# A minibinder against a DUF2087 domain-containing protein, residue by residue

The target was a bacterial DUF2087 domain-containing protein, and the binder was a minibinder of 63 residues.

Target sequence: MEIPAALRPFLDDERRVIQWPARRKIQLLALAHLAERFDPAREYSEREVNEILQAAHTFDDWALLRRALFDFGFLDRESDGSRYRRRERTRSD

Starting design of the binder: MSPFLQQLYNAFLKKGVSESLALEAVEDFKRMSPDFETLPVEDDDGEVIEVIYEMYIKPRLNQ

Structure prediction before any mutation:
């Protein structure tokens, strides 16, 4: 999978995010990269999301990343926050 | 439409997206990510535009 050139300075050799980007547009790229670690066919508990994010970045702020993934529309969650799912924007056919 | 949203719309049209789908996608993106409306157009926006295309257009296409 190809990594955007603008995102590469924010990744290590293991493709973990090493720093939260300051530019909103680069934040979007980082979040799209992180979203690839989630299977669209699966639901996740909040703990499972946090564990995936903890393995995917190095600055120990999984809560920031989880919130950003939700706010940018990469993850959906139940109204009570108990289950997360990677969002797919399917066509209405 | 803001300069970045106009760039996004035009990029969708250049990819062969219909005007109606491109407008719907830009409007959906604006609603989900309103702070992008005020951002300037930048030389490195192509990769960001590709991500937005994959989020808002590609799922609506007949692959």
């Amino acid at each position: 999978m190809e990594i955007p050139a603008a995102l590469r300075p924010f990744l290590d050799d293991e493709r973990r995010v090493i720093q939260w980007p300051a530019r909103r547009k680069i934040q979007l790229l980082a979040l799209a990269h992180l979203a690839e670690r989630f299977d669209p066919a699966r639901e996740y508990s909040e703990r499972e999301v946090n564990e995936i994010l903890q393995a995917a970045h190095t600055f120990d702020d999984w809560a920031l990343l989880r919130r950003a993934l939700f706010d940018f529309g990469f993850l959906d969650r139940e109204s009570d926050g108990s289950r997360y799912r990677r969002r797919e924007r399917t066509r209405s056919d | 439409m803001s300069p970045f949203l106009q760039q996004l719309y035009n990029a969708f049209l250049k990819k062969g997206v219909s005007e109606s789908l491109a407008l719907e996608a830009v409007e959906d993106f604006k609603r989900m990510s309103p702070d992008f409306e005020t951002l300037p157009v930048e030389d490195d926006d192509g990769e960001v535009i590709e991500v937005i295309y994959e989020m808002y257009i590609k799922p609506r296409l007949n692959q």

Nobody measured binding for any of these designs: both the structures and the effects described below were computed by a model that predicts structure.

## Helix 3 and helix 1

The first round made the swap F36->Y in helix 3 of the binder. The variant was inferior by the score, so the starting design remained the current lead. F36 had lain against the target's R24, K25, L28 and F72, a mostly greasy spot edged by positive charge. Y36 held no lasting contact there, and elsewhere the binder's Y56 lost its hydrogen bond to the target's R89. Tyrosine differs from phenylalanine only by a polar hydroxyl, which probably suited this nonpolar contact poorly.

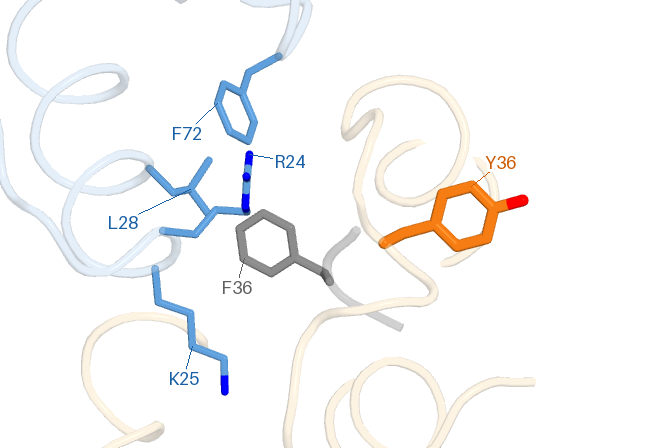
Close-up of F36->Y with the target's R24, K25, L28 and F72; the old side chain is gray, the new one orange and the target's residues blue. The close-ups each come from a single predicted structure, whose polar contacts are dashed; the text counts only contacts that most of the models share.

Round two tested N10->D in helix 1. By the score it was level with the current lead, and the swap was not kept. Neither N10 nor D10 had a steady contact with the target, so the added negative charge had no partner across the interface. That fits the flat result.

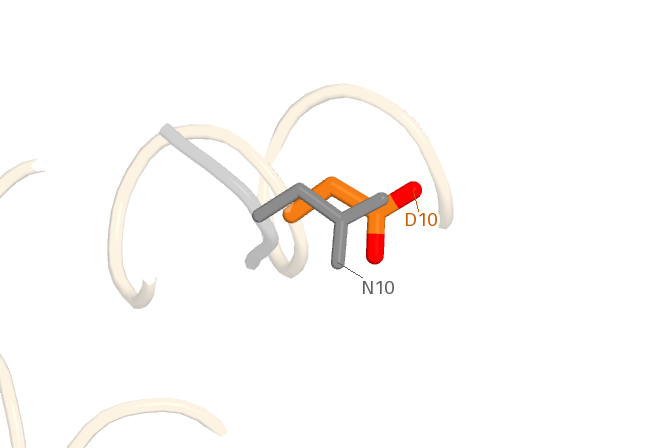
Close-up of N10->D, where no target residue is close enough to be drawn.

## Helix 4 and the end of helix 2

In round three the swap was E54->N, in helix 4. This design was superior by the score and became the current lead. The contacts did not explain why: neither E54 nor N54 touched the target steadily. Elsewhere, the binder's M32 came to rest against the target's G73, while D45 lost its packing on K25 and V51 its packing on L29. Those shifts pointed in both directions, so the cause stayed open.

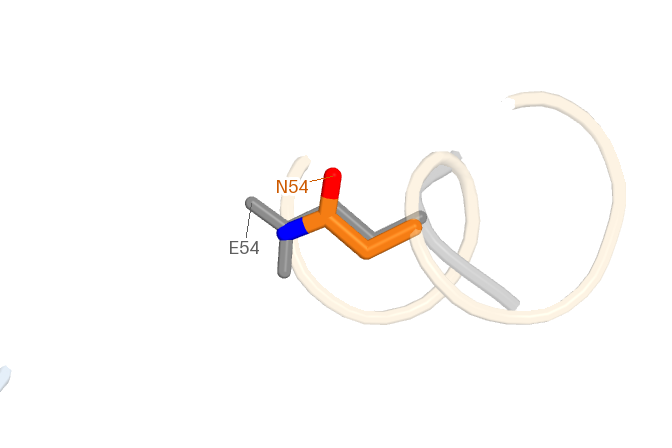
Close-up of E54->N, where no target residue is close enough to be drawn.

The fourth round turned to the last residue of helix 2, with M32->R. It proved inferior by the score, and the current lead kept its methionine. M32 had packed against the target's F72 and G73. The side chain of R32 instead formed a hydrogen bond to the backbone of D71, but it also sat close to the target's R87. Two positive charges repel, which probably offset the new bond. Away from the swap, D45 regained packing on K25 and V51 gained packing on F74, while Y56 and R60 lost packing on the target's loop at R89 to R91.

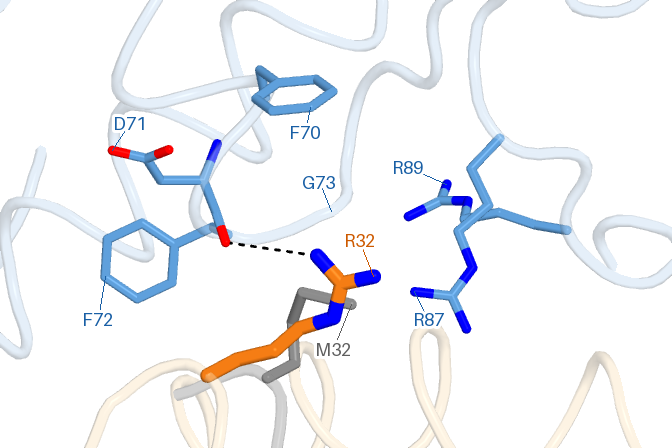
Close-up of M32->R with the target's F70, D71, F72, G73, R87 and R89.

## The loop before helix 4, and that helix's far end

Round five replaced a charged residue in the loop between helices 3 and 4: E42->V. The result was far inferior by the score, and E42 stayed in the current lead. There it had formed salt bridges with the target's R23 and K25. With V42 the model gave no placement that could be trusted, so no new contacts could be read. Valine has no charge to offer two basic residues, and that loss is the likeliest reason for the drop.

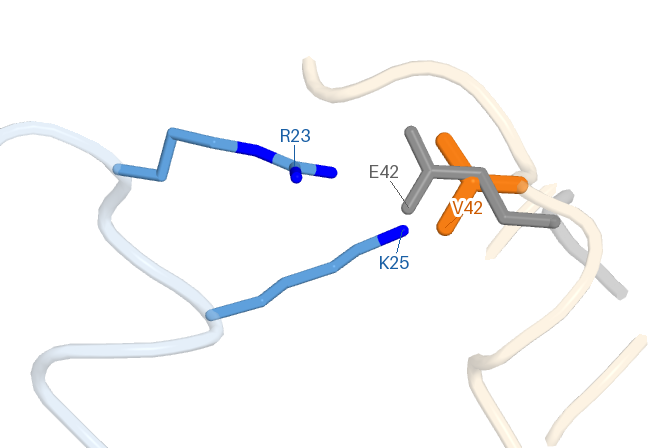
Close-up of E42->V with the target's R23 and K25.

The sixth round made the swap P59->W near the end of helix 4. It too was far inferior by the score, leaving the current lead unchanged. P59 had rested against the target's R89. The tryptophan variant had no reliable predicted pose, so its fate at the interface was unknown. Tryptophan is much bulkier than proline, and a lack of room is one possible reason.

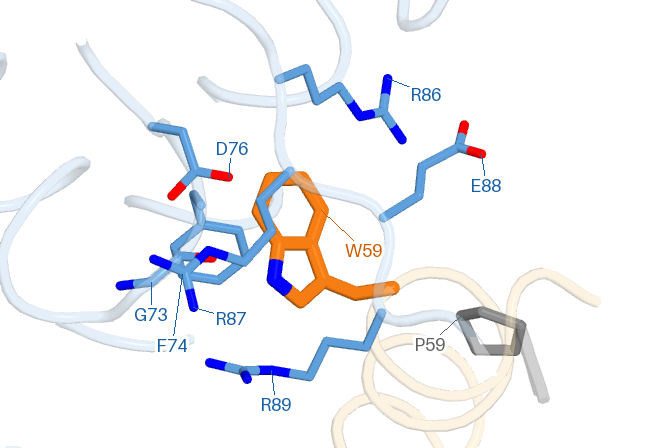
Close-up of P59->W, with the variant laid onto the earlier design's pose, and the target's G73, F74, D76, R86, R87, E88 and R89.

## Helix 2 and the target's basic loop

Round seven put a proline into helix 2 with E24->P. The variant was inferior by the score and was set aside. E24 had made only glancing contact with the target's R91, and P24 made no steady contact at all. The wider losses were more telling: M32 no longer packed on F72 and G73, and R60 no longer packed on R91. Proline tends to disrupt helices, so a disturbed helix 2 may have lain behind them.

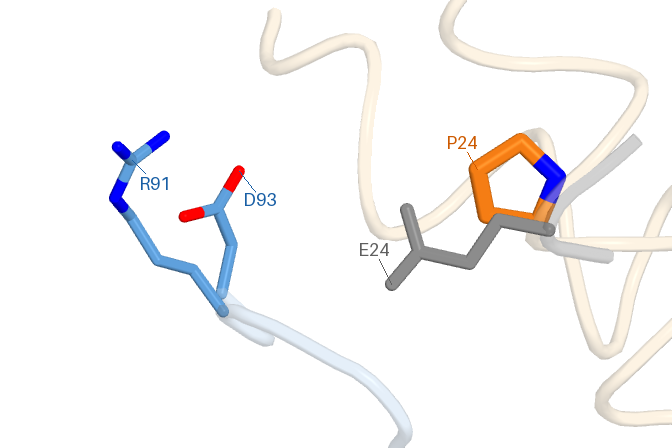
Close-up of E24->P with the target's R91 and D93.

The eighth round returned to position 59, this time with P59->D. The outcome was inferior by the score, and proline stayed in the current lead. Where P59 had packed on R89, D59 only grazed E88 and R89. An acid might have been expected to pair with R89, but the nearby E88 carries the same charge as aspartate and probably worked against it. D44 did gain a salt bridge with the target's R23 and D45 packing on K25, while R60 lost its packing on T90.

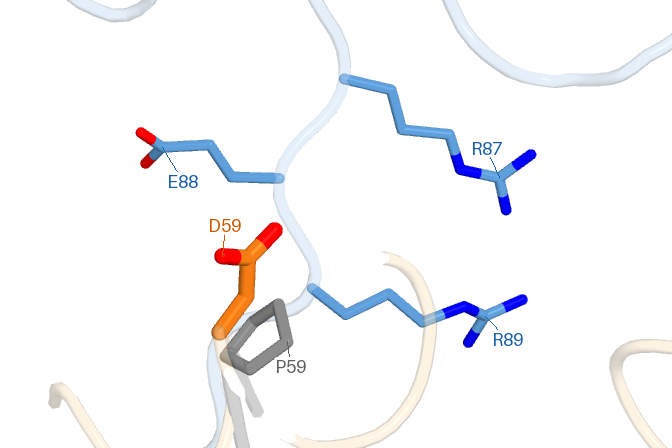
Close-up of P59->D with the target's R87, E88 and R89.

In round nine the end of helix 2 was tested again, with M32->Q. This variant was far superior by the score and became the current lead, now carrying N54 and Q32. The glutamine kept the methionine's packing on F72 and G73. Its side chain also formed hydrogen bonds to the backbone of D71 and to R87. Being polar but uncharged, glutamine could bond with R87 without the repulsion expected of arginine, a likely reason for the contrast with R32.

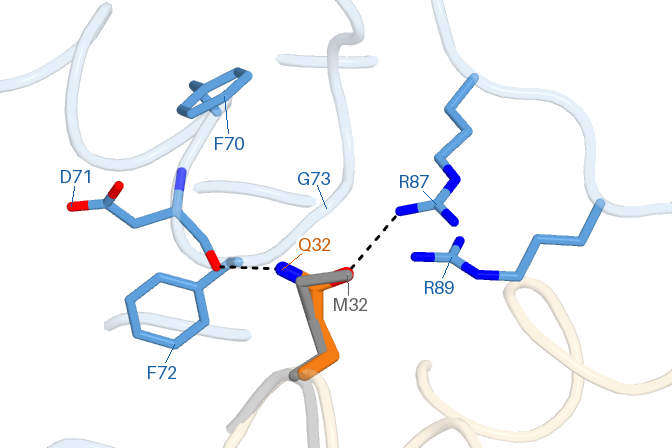
Close-up of M32->Q with the target's F70, D71, F72, G73, R87 and R89.

## Around the target's K25

Round ten swapped a nonpolar residue of helix 4 for a longer one: V48->M. It fell far inferior by the score, so V48 was retained. The valine had packed on the target's K25 and L29. The model offered no dependable pose for M48, which left its contacts unreadable. Both side chains are nonpolar, so polarity was not the issue; methionine's greater length may have been.

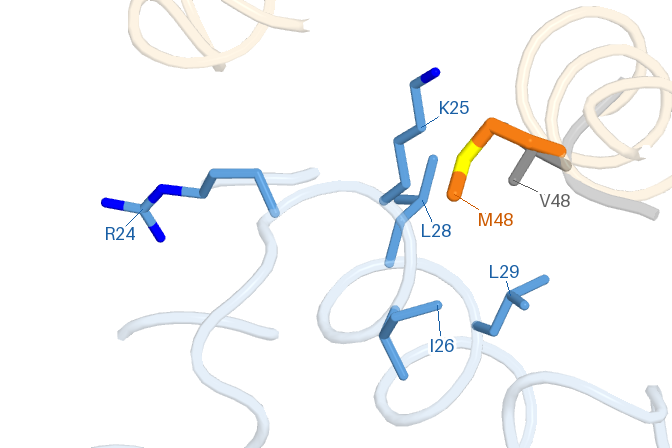
Close-up of V48->M with the target's R24, K25, I26, L28 and L29.

The eleventh round came back to the loop residue E42, with E42->L. Again the design was far inferior by the score, and the glutamate stayed. Its salt bridges with R23 and K25 had no possible equivalent in leucine, and no credible pose emerged. Like valine before it, leucine removed the negative charge, so the same inference fits both.

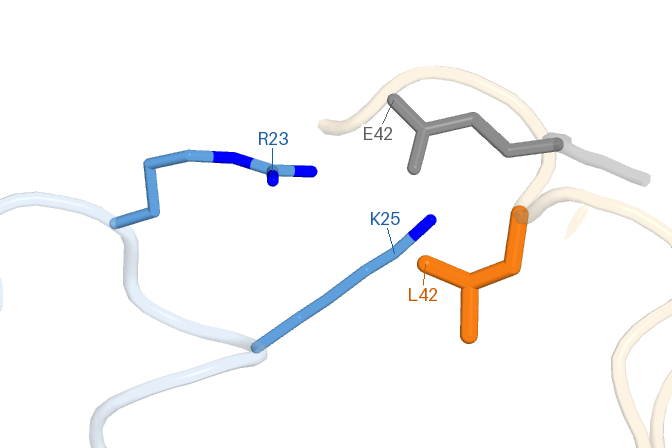
Close-up of E42->L, with the variant laid onto the earlier design's pose, and the target's R23 and K25.

Round twelve examined D45, near the start of helix 4, with the swap D45->S. It was far inferior by the score and was not carried forward. D45 had both packed on the target's K25 and formed a salt bridge with it. Serine is small and uncharged, so it could not replace that ionic partner, which probably mattered. The model's placement of this variant was too uncertain to show what took its place.

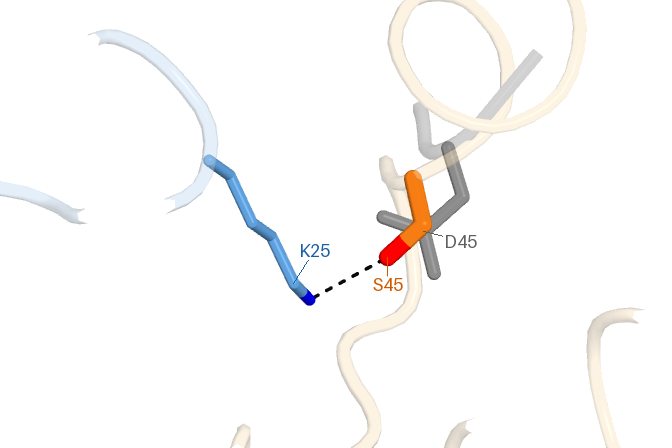
Close-up of D45->S with the target's K25.

In the thirteenth round the swap was L39->R, in the same loop as E42. The variant was far inferior by the score, and L39 remained. Leucine had packed on the target's K25. Arginine would have brought a positive charge to a site already lined with them, so repulsion is the natural suspicion, although no trustworthy pose was available to check it.

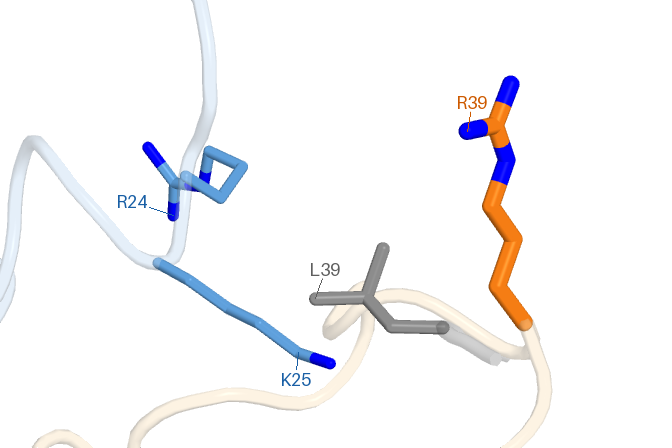
Close-up of L39->R, with the variant laid onto the earlier design's pose, and the target's R24 and K25.

## The C-terminal end

Round fourteen altered the binder's final residue, with Q63->D. It was inferior by the score, and the current lead kept its glutamine. Q63 had packed on the target's R91, whereas D63 had no steady contact, and R60 lost its packing on R89. Opposite charges might have been expected to draw D63 towards R91. The contacts did not show why that failed to happen.

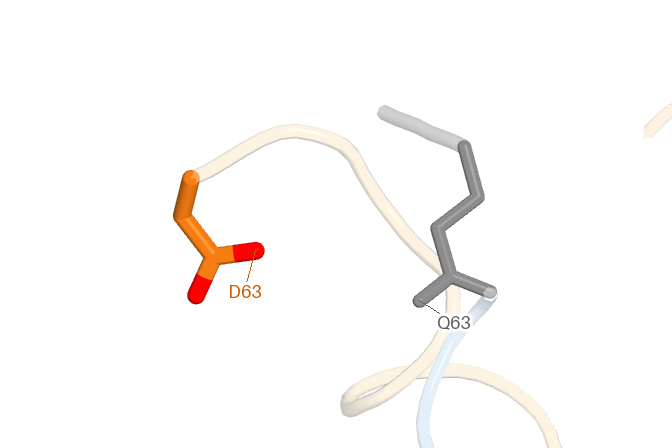
Close-up of Q63->D, with the old binder laid onto the new pose; no target residue is close enough to be drawn.

Round fifteen made the swap R60->K near the end of helix 4. The design was far inferior by the score, so arginine stayed. R60 had packed along R89, T90 and R91, and its side chain had formed a hydrogen bond to the backbone of T90. K60 held none of this. The positive charge was unchanged, so the difference probably lay in arginine's larger head group, which has more ways to hydrogen-bond.

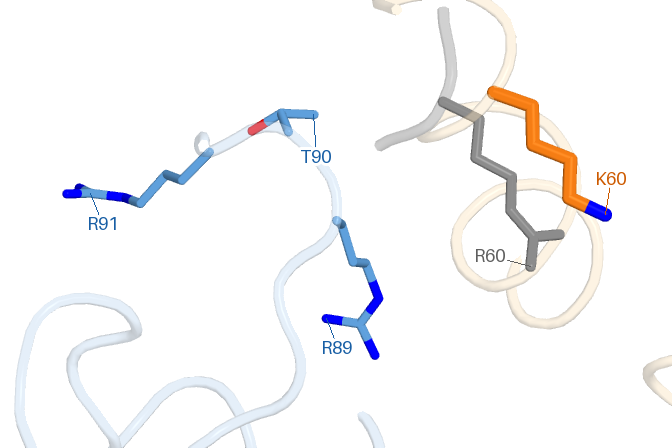
Close-up of R60->K with the target's R89, T90 and R91.

## Position 45 and the loop between helices 2 and 3

The sixteenth round tried D45->N. It was far inferior by the score, and the current lead was unchanged. N45 still reached K25 through a hydrogen bond, but the salt bridge and the packing were gone. D44 formed a salt bridge with K25 instead, yet F4 lost its packing on that lysine, P40 its backbone hydrogen bond to it, and R60 its packing on T90. Asparagine is close to aspartate in size but neutral, which suggests that the charge at position 45 itself mattered.

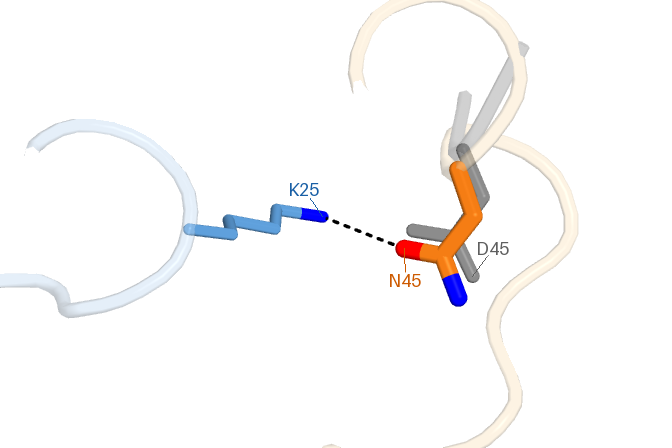
Close-up of D45->N with the target's K25.

Round seventeen made the swap S33->L in the loop just after helix 2. The variant was superior by the score and became the current lead, with N54, Q32 and L33 together. S33 had only brushed the target's F72, while L33 packed firmly against it. A nonpolar side chain suits an aromatic neighbor better than a small polar one, a reasonable explanation for the gain.

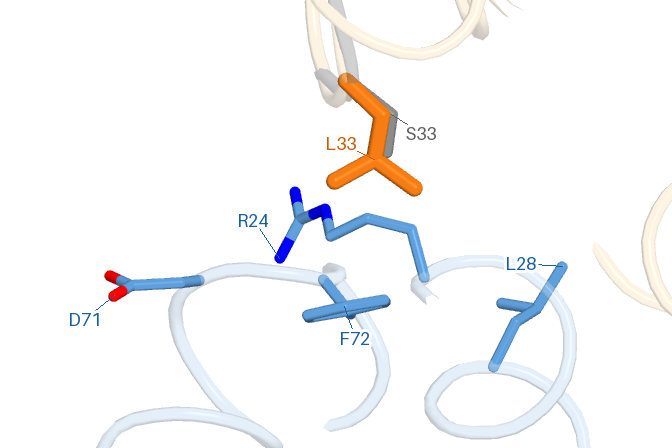
Close-up of S33->L with the target's R24, L28, D71 and F72.

In round eighteen position 45 was tested with D45->Q. The result was far inferior by the score, and aspartate stayed. Q45 exchanged the salt bridge with K25 for a hydrogen bond. E47 also lost its packing on A5 and its side chain's bond to the backbone of A6, and R60 its packing on R89. Glutamine is longer than asparagine but equally neutral, so the loss of charge remained the simplest reading.

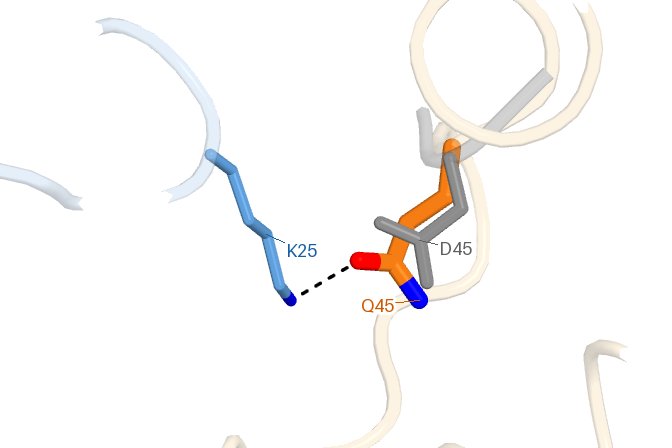
Close-up of D45->Q with the target's K25.

The best design overall was therefore the lead from round seventeen, which carried E54->N, M32->Q and S33->L. It was far superior to the starting design by the score, and its interface was predicted with confidence.

Final design: MSPFLQQLYNAFLKKGVSESLALEAVEDFKRQLPDFETLPVEDDDGEVIEVIYNMYIKPRLNQ

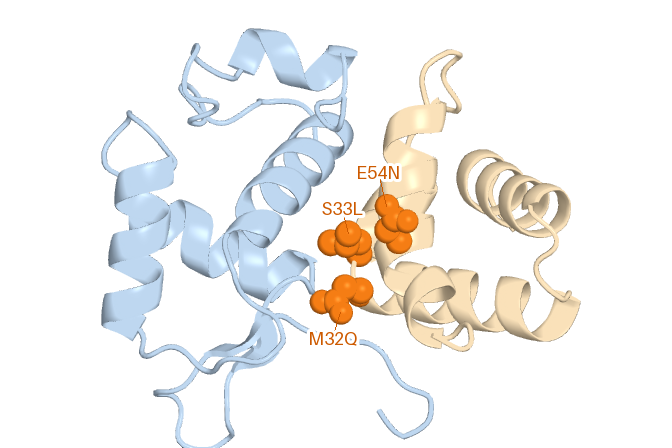
The whole final complex, with the target pale blue, the binder pale orange and the side chains that differ from the start shown as orange spheres.

## What this target wants from a binder

The predictions favored negative charge facing the target's R23 and K25. E42 and D45 supplied it, and no neutral replacement tried at either position held up; at 45, even a hydrogen bond to K25 was not enough. Acids were not helpful everywhere, though: aspartate failed at both 59 and 63, despite the arginines nearby.

Between the charges, the target offered nonpolar ground around L28, L29 and F72. There the predictions favored phenylalanine at 36, valine at 48 and leucine at 33, and they disfavored tyrosine at 36 and methionine at 48. Leucine at 39, packed on K25, was also preferred to arginine. V51 and I52 packed on the same helix of the target, but they were never varied, so their importance is inferred from contacts alone.

Near D71 and R87, position 32 called for a neutral side chain that could both pack and hydrogen-bond: glutamine did so, while arginine brought a clash of charge. At the far end of helix 4, arginine at 60 and proline at 59 were the safest choices among those tried. The benefit of asparagine at 54 was predicted but unexplained, and is better treated as an observation than as a rule.